Side-chain swaps in an antibody against a bacterial RelE/StbE toxin

The binder, an antibody Fv, covers a patch of helices and adjoining loops on a RelE/StbE family addiction module toxin, where nonpolar side chains lie among charged ones. All structures and binding outcomes here are computed predictions, and none comes from an assay.

Target: MIKSFADSETEKIWKGYKSSKLPPEIHKRAFAKLLIINSAEKEDDLRIPPGNKFEHLLGDLKDYYSIRINNQWRIQFKFLNNEAYEVQIVDYH

Starting binder: VH: EVQLLESGGGLVQPGGSLRLSCAASGFTFLPILLSWVRQAPGKGLELVSDIEDSSLDGATYYSDSVKDRFTISRDDSKNTLYLQMNSLRAEDTAVYYCTVLTLRYGTYWGQGTLVTVSS VL: DIQLTQSPSSLSASVGDRVTITCRASQSLAGYGSNLLHWYQQKPGKAPKLLIYRISNLQSGVPSRFSGSGSGTDFTLTISSLQPEDFATYYCQHYDKDHATFGGGTKVEIK

Predicted complex (target, then binder):
């Protein structure tokens, strides 16, 4: 279950509001990906479906995971005790 | 209640074609992965193909045994999953099940449709 | 790709017996959705029915005599006291990183 967001724009998407800072074309898929994160019981659940391209991040972000929205955008989060924290839509170039 | 209803099975000669359909209804959770699974007479279960929901990435997968002969697709307006089967072989004889993995990672199965490939 | 081997391929048992079925993966499932192993029951002429999802969670409406456990490469379905309606074929399934893979099945027969 999602317990916190790292920014207001991601929280707007989750609550069903438009974001002026995030591309409109990713809003629907971003919301669907957030639903998947919210339903996960363990981080490994997020390996399915395979289009998530689930990753455990490295370096300064080693406590974080990500799943793919498209070639440019991902959702980054911590996952702990069946809950997601600091959930954020991020630009991955 | 979730319902999956397969149709389009039948008797066909080797080299022939069939198109299977699966009408889906009653989902309260987002479908994640929609699949065709087959079972040859007296044999186990085998994944044929799957497709991610269109609200996700829409990625497809095919088992090696059907690659380049079968095509999975869906029509979102009709909430229907399809399997186009070309160049059918005797070893494709099986009951074909439509299956759906949902957001809660529960699975749903249809009742199956029989495809018989025989001279 | 990960392959699942079930054992035994068949067994005979009496009502009231404890039955244990094993599913072994060709490599550790850690790092491949280690939690995404499911168990199905199939009776002749019927579609498979989900019993256990994510190793050990009972599907709604499944009797508590069914249980699942395991990790790594070795997974087990247990029926604590076999009932007449439990004579069926049982399959394990894992979602590999790309697709579903099924075990070969275990047929549970009377006697």
């Amino acid at each position: 279950m999602i317990k916190s967001f790292a920014d207001s724009e991601t929280e707007k998407i989750w609550k069903g509001y438009k974001s002026s800072k995030l591309p409109p074309e990713i809003h629907k898929r971003a919301f669907a990906k957030l639903l998947i994160i919210n339903s996960a019981e363990k981080e490994d659940d997020l390996r399915i479906p395979p289009g998530n391209k689930f990753e455990h991040l490295l370096g300064d972000l080693k406590d974080y995971y990500s799943i793919r929205i498209n070639n440019q955008w991902r959702i980054q989060f911590k996952f702990l005790n069946n809950e997601a924290y600091e959930v954020q839509i991020v630009d991955y170039h | 209640e979730v319902q999956l209803l397969e149709s389009g099975g039948g008797l066909v000669q080797p080299g022939g074609s069939l198109r299977l359909s699966c009408a889906a209804s009653g989902f309260t959770f987002l479908p994640i992965l929609l699949s065709w699974v087959r079972q040859a007479p007296g044999k186990g279960l085998e994944l044929v193909s799957d497709i991610e929901d269109s609200s996700l990435d829409g990625a497809t997968y095919y088992s090696d045994s059907v690659k380049d002969r079968f095509t999975i697709s869906r029509d979102d307006s009709k909430n229907t999953l399809y399997l186009q089967m070309n160049s059918l072989r005797a070893e494709d004889t099986a009951v074909y099940y439509c299956t759906v993995l949902t957001l809660r990672y529960g699975t749903y199965w249809g009742q199956g449709t029989l495809v018989t490939v025989s001279s | 790709d990960i392959q699942l081997t079930q054992s035994p391929s068949s067994l005979s048992a009496s009502v009231g017996d404890r039955v244990t079925i094993t599913c072994r993966a060709s490599q550790s499932l850690a790092g491949y959705g280690s939690n995404l192993l499911h168990w199905y029951q199939q009776k002749p002429g019927k579609a498979p029915k989900l019993l256990i999802y994510r190793i050990s969670n009972l599907q709604s409406g499944v009797p508590s005599r069914f249980s699942g456990s395991g990790s790594g490469t070795d997974f087990t379905l247990t029926i604590s006291s076999l009932q007449p309606e439990d004579f069926a074929t049982y399959y394990c399934q894992h979602y590999d990183k790309d697709h579903a893979t099924f075990g070969g099945g275990t047929k549970v027969e009377i006697k």

Numbering runs sequentially along each chain. Binder residues are marked heavy or light, and all others belong to the target. Each trial modifies the best design so far and is compared with it.

Q: The first trial combines heavy L103F (CDR-H3) and light D98F (CDR-L3). Heavy Leu103 rests against Leu35, Ile36 and Ser39, while light Asp98 grazes Pro50. Are the swaps worth keeping?

A: No, predicted binding declines. Heavy Phe103 keeps Ser39 but trades Leu35 and Ile36 for Asp45 and Ile48, perhaps because a ring fits poorly against the helix. Light Phe98 still only grazes Pro50.

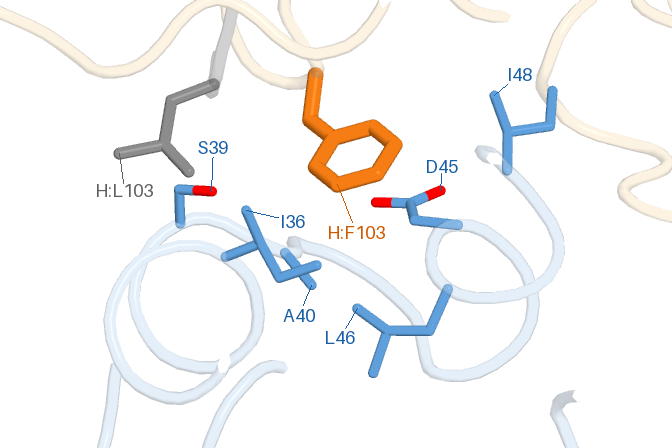
Heavy L103F near target Ile36, Ser39 and Ile48, with the old side chain gray, the new orange and target residues blue. The close-ups each come from a single predicted structure, whose polar contacts are dashed; the text counts only contacts that most of the models share.

Q: Heavy Leu101 (CDR-H3) brushes Ile48, and light Gly33 (CDR-L1) brushes Asp44 and Arg47. Are heavy L101N and light G33N bad news for binding?

A: Yes, the prediction is far worse, with no dependable pose. Losing a nonpolar side chain or a flexible glycine could be responsible.

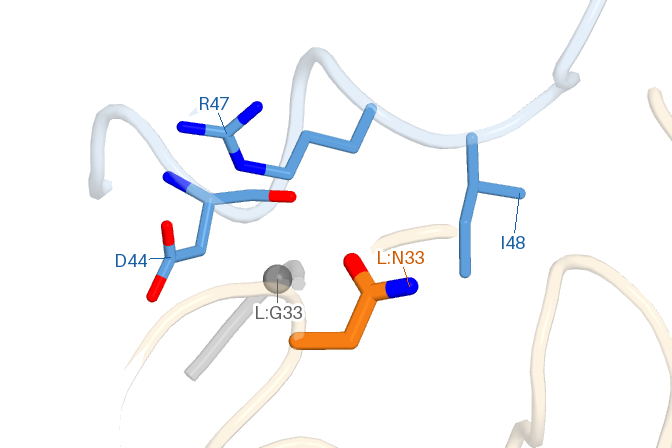
Light G33N with target Asp44, Arg47 and Ile48.

Q: In CDR-H3, heavy Leu103 meets Leu35, Ile36 and Ser39, and heavy Tyr105 lies against Asp45, hydrogen-bonding to its backbone. Do heavy L103N and Y105T reduce binding?

A: No, predicted binding holds, and the starting design stays. Heavy Asn103 hydrogen-bonds to Ser39, while heavy Thr105 has no lasting contact. Heavy Leu30 gains Ile36 and heavy Ile32 gains Ile48, possibly offsetting the losses.

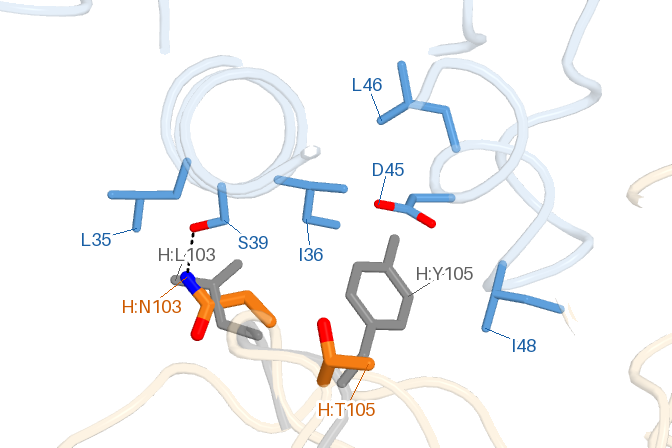
Heavy L103N and Y105T with target Ile36, Ser39 and Asp45.

Q: Heavy Leu33 (CDR-H1) has no steady contact. Heavy Asp57 (CDR-H2) touches Gly51 and forms salt bridges with Arg29, Lys33 and Arg68. Is heavy L33M with D57G an upgrade or a downgrade?

A: A predicted upgrade, and both swaps carry forward. Heavy Met33 reaches Pro49, heavy Ile32 gains Ile48, and the backbone hydrogen bond of heavy Leu56 moves from Arg29 to Lys33. Heavy Gly57 merely skims Arg29. Better nonpolar fit may outweigh the lost salt bridges, which often contribute little when exposed to water.

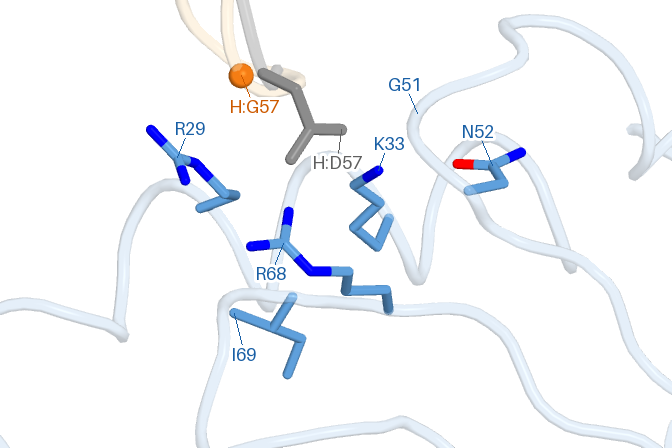
Heavy D57G with target Arg29, Lys33 and Arg68.

Q: Heavy Leu101 now sits against Ile48, and light Arg54 (CDR-L2) forms salt bridges with Glu41 and Asp45. Are heavy L101E and light R54Y a gain or a loss?

A: Seemingly a loss, as modelled. Heavy Glu101 hardly reaches Ile48, and light Tyr54 only brushes Asp44. A charge beside a nonpolar residue and the loss of both acidic partners are plausible costs.

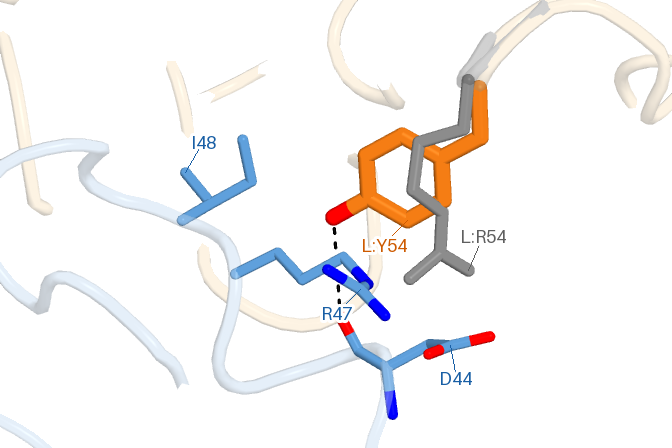
Light R54Y with target Asp44, Arg47 and Ile48.

Q: Heavy Glu52 (CDR-H2) lies against Pro49 and hydrogen-bonds to the Gly51 backbone, while light Ser34 (CDR-L1) grazes Asp44. Should I expect heavy E52R and light S34N to boost binding?

A: No, expect a steep decline, with no reliable pose. Arginine is longer than glutamate and its side chain cannot accept that hydrogen bond, making it the likelier culprit.

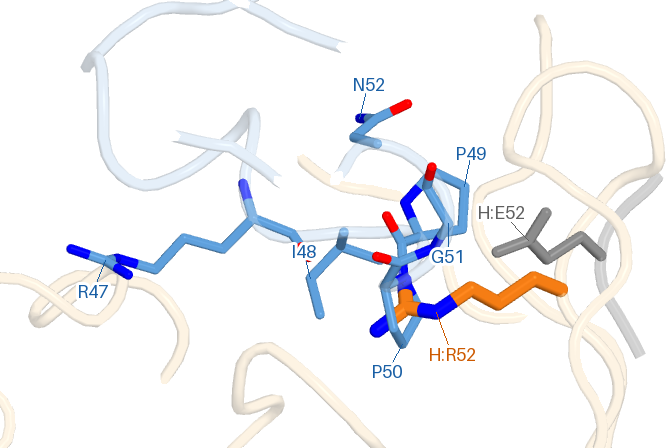
Heavy E52R with target Pro49, Pro50 and Gly51.

Q: In CDR-L1, light Tyr32 skims Arg47, and light Gly33 skims Asp44 and Arg47. Would light Y32R and G33N be worth adopting?

A: No, computed binding falls. Light Asn33 settles against Arg47 and light Ser34 hydrogen-bonds to Asp44, but light Arg32 finds no stable partner and light Arg54 loses packing against Glu41. Repulsion from Arg47 or loop strain may contribute.

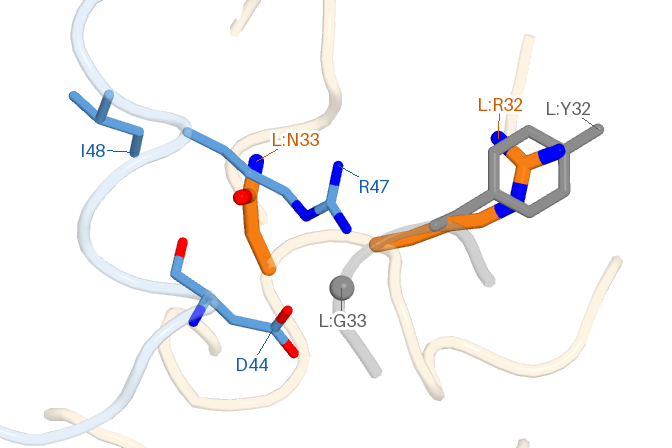
Light G33N and Y32R with target Asp44 and Arg47.

Q: Heavy Leu30 (CDR-H1) brushes Ala32 and Leu35, and heavy Ser55 (CDR-H2) brushes Arg29 and Ala32. Do heavy L30V and S55Y spell trouble for binding?

A: Yes, predicted binding drops sharply. Heavy Val30 loses touch with the target, and heavy Tyr55 leans on Lys28. Valine may be too short and tyrosine too bulky beside this helix.

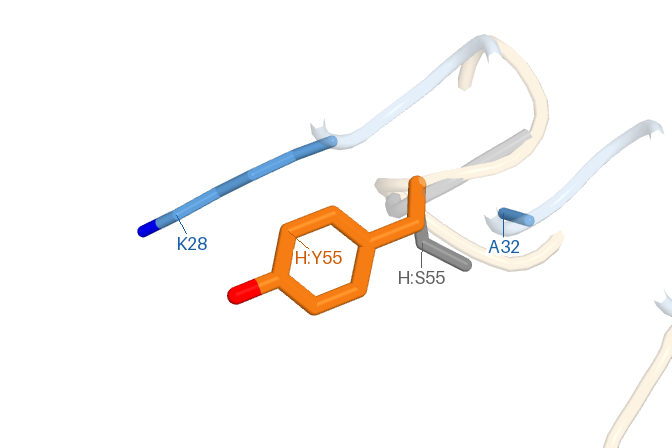
Heavy S55Y with target Lys28 and Ala32.

Q: Light Leu36 (CDR-L1) contacts Arg47 and Ile48, and light Tyr95 (CDR-L3) also contacts Ile48. Do light L36Y and Y95W reduce binding?

A: Yes, they reduce it in the prediction. Both rings touch Ile48, and light Tyr36 gives up Arg47 for Asp45, hydrogen-bonding to its backbone. These contacts do not explain the decline.

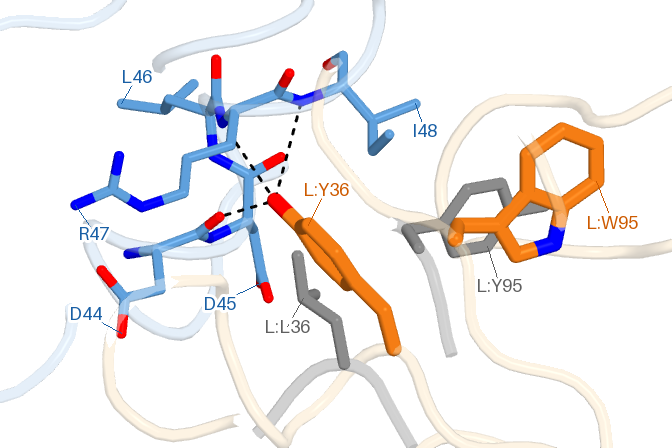
Light L36Y and Y95W with target Asp45, Arg47 and Ile48.

Q: Heavy Tyr105 touches and hydrogen-bonds to Asp45, while light Asp98 grazes Pro50. Is heavy Y105F with light D98N a step up or down?

A: A predicted step up, so both are retained. Heavy Phe105 stays against Asp45 without the hydrogen bond. Light Asn98 meets Arg47, Ile48 and Pro50, and light His99 gains Pro50. A neutral amide may approach this proline-rich stretch more easily than a charge.

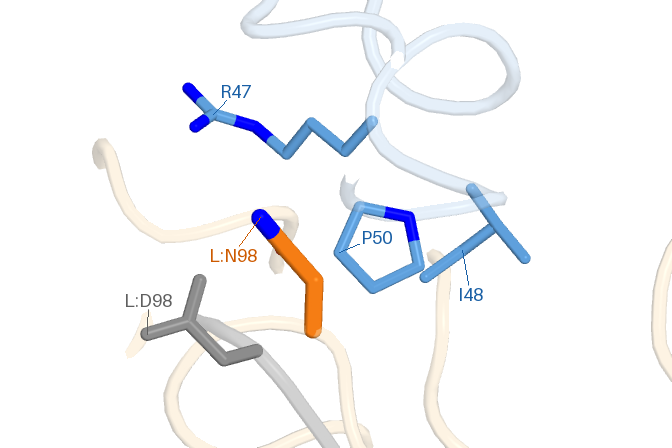
Light D98N with target Arg47, Ile48 and Pro50.

Q: Heavy Leu103 contacts Leu35, Ile36 and Ser39, and light Arg54 pairs with Glu41 and Asp45. Do heavy L103I and light R54H bring a gain or a loss?

A: Seemingly a gain in predicted binding, and both carry forward. Heavy Ile103 keeps Ile36 and Ser39, heavy Leu30 takes over Leu35, and heavy Met33 gains Pro50. Light His54 nestles against Glu41 and Lys42 and hydrogen-bonds to Asp45, suggesting that a compact donor can replace the salt bridges.

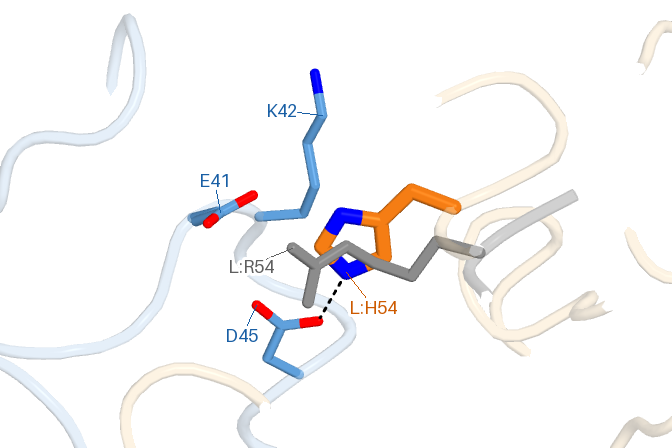
Light R54H with target Glu41, Lys42 and Asp45.

Q: Heavy Leu30 rests on Ala32 and Leu35, and heavy Gly57 skims Arg29. Should I expect a boost from heavy L30D and G57L?

A: No, expect a decline. Heavy Asp30 loses both nonpolar partners. Heavy Leu57 meets Arg29 and Gly51, but heavy Leu56 loses Ala32 and its hydrogen bond to Lys33. New CDR-H3 contacts apparently fail to compensate.

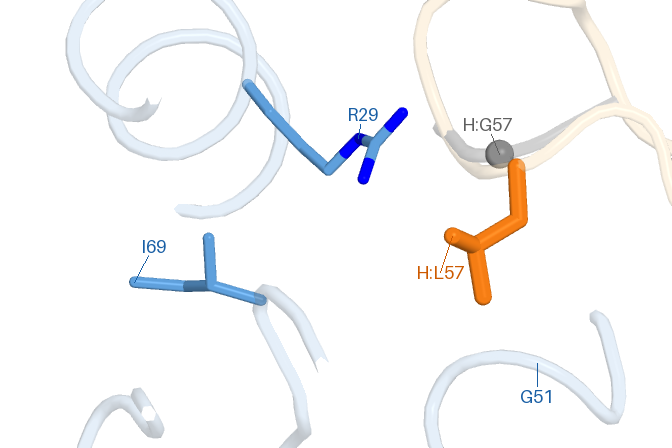
Heavy G57L with target Arg29 and Gly51.

Q: Heavy Gly57 skims Arg29, and light Tyr53 (framework) skims Glu41. Are heavy G57V and light Y53L worth keeping?

A: No, predicted binding declines greatly. Heavy Val57 touches Gly51, and light Leu53 has no steady partner. CDR-H1 loses contacts with Leu35, Ile48 and Pro50, perhaps because valine restricts the neighbouring loop and tilts the binder.

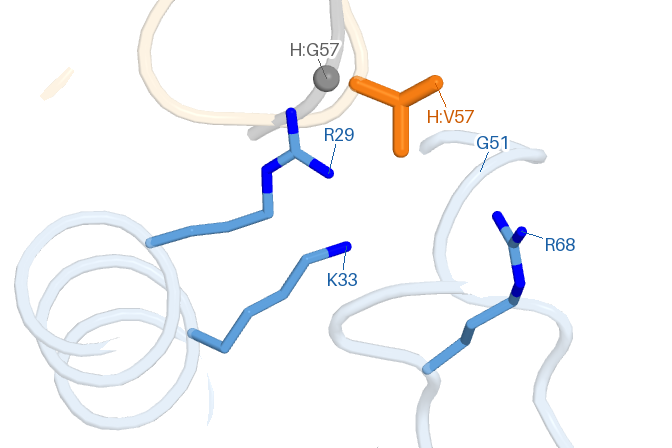
Heavy G57V with target Arg29, Lys33 and Gly51.

Q: Heavy Ser55 brushes Arg29 and Ala32, and light Asn35 (CDR-L1) lies against Lys42. Are heavy S55Q and light N35K bad news?

A: Yes, very bad news in the model. Heavy Gln55 makes only glancing contacts, and light Lys35 forms a salt bridge with Asp44. The pose shifts, breaking hydrogen bonds to the Gly51 backbone and Lys33, which probably costs more than the new charge pairing returns.

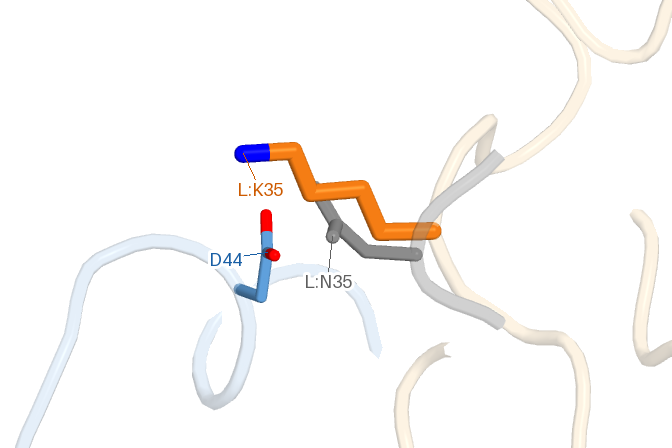
Light N35K with target Asp44.

Q: Heavy Thr107 (CDR-H3) has no steady contact, and light Gly33 grazes Asp44 and Arg47. Do heavy T107S and light G33D weaken binding?

A: Yes, the prediction is much weaker, and no trustworthy pose emerges. Aspartate may be repelled by Asp44 or strain a loop that needs glycine.

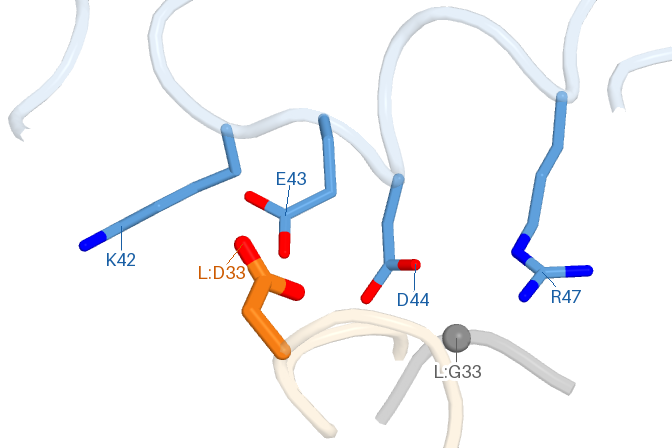
Light G33D with target Glu43, Asp44 and Arg47.

Q: Heavy Met33 sits against Pro50, and light Gly33 grazes Asp44 and Arg47. Is heavy M33F with light G33D an upgrade or a downgrade?

A: A large predicted downgrade. Neither new residue holds a contact, the pose moves, and heavy Glu52 loses Pro49 and Gly51. The rigid ring may fit poorly, though light G33D features in both this and the previous decline.

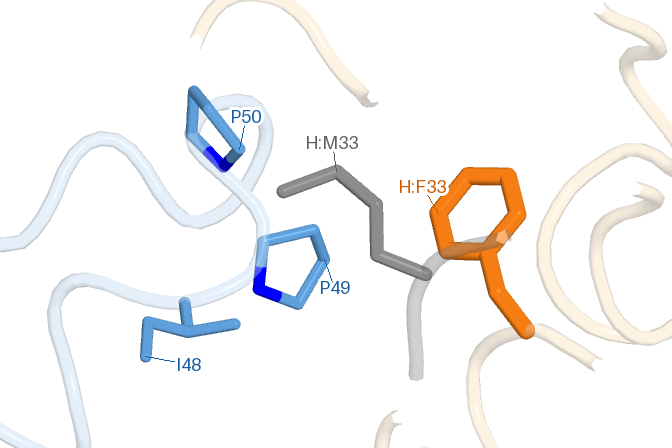
Heavy M33F with target Ile48, Pro49 and Pro50.

The best design overall carries heavy L33M, D57G, L103I and Y105F with light R54H and D98N. It is predicted to bind far better than the starting design, with a confidently modelled interface.

Final binder: VH: EVQLLESGGGLVQPGGSLRLSCAASGFTFLPIMLSWVRQAPGKGLELVSDIEDSSLGGATYYSDSVKDRFTISRDDSKNTLYLQMNSLRAEDTAVYYCTVLTIRFGTYWGQGTLVTVSS VL: DIQLTQSPSSLSASVGDRVTITCRASQSLAGYGSNLLHWYQQKPGKAPKLLIYHISNLQSGVPSRFSGSGSGTDFTLTISSLQPEDFATYYCQHYDKNHATFGGGTKVEIK

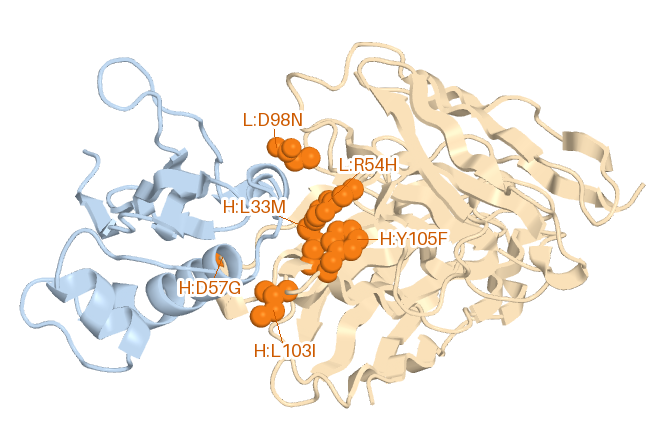
The final complex, with the target pale blue, the binder pale orange and side chains that differ from the start as orange spheres.

Since the swaps come in pairs, individual preferences are inferences. Against target Ala32, Leu35 and Ile36, the predictions favor aliphatic side chains: heavy Leu30, Leu56 and Ile103. Along Ile48 to Pro50 they favor nonpolar contact from heavy Ile32, heavy Met33 and light Tyr95, with light Asn98 and His99 alongside and heavy Glu52 hydrogen-bonding to Gly51. Around Glu41 to Arg47 they favor light Asn35 and Leu36, and a compact donor for Asp45 such as light His54.

The predictions also favor keeping glycine at heavy 57 and light 33, a small residue at heavy 55 and leucine at heavy 101. They discourage aromatic rings at heavy 33 and 103, acids at heavy 30, heavy 101 and light 33, and adding salt bridges at the expense of nonpolar packing and backbone hydrogen bonds.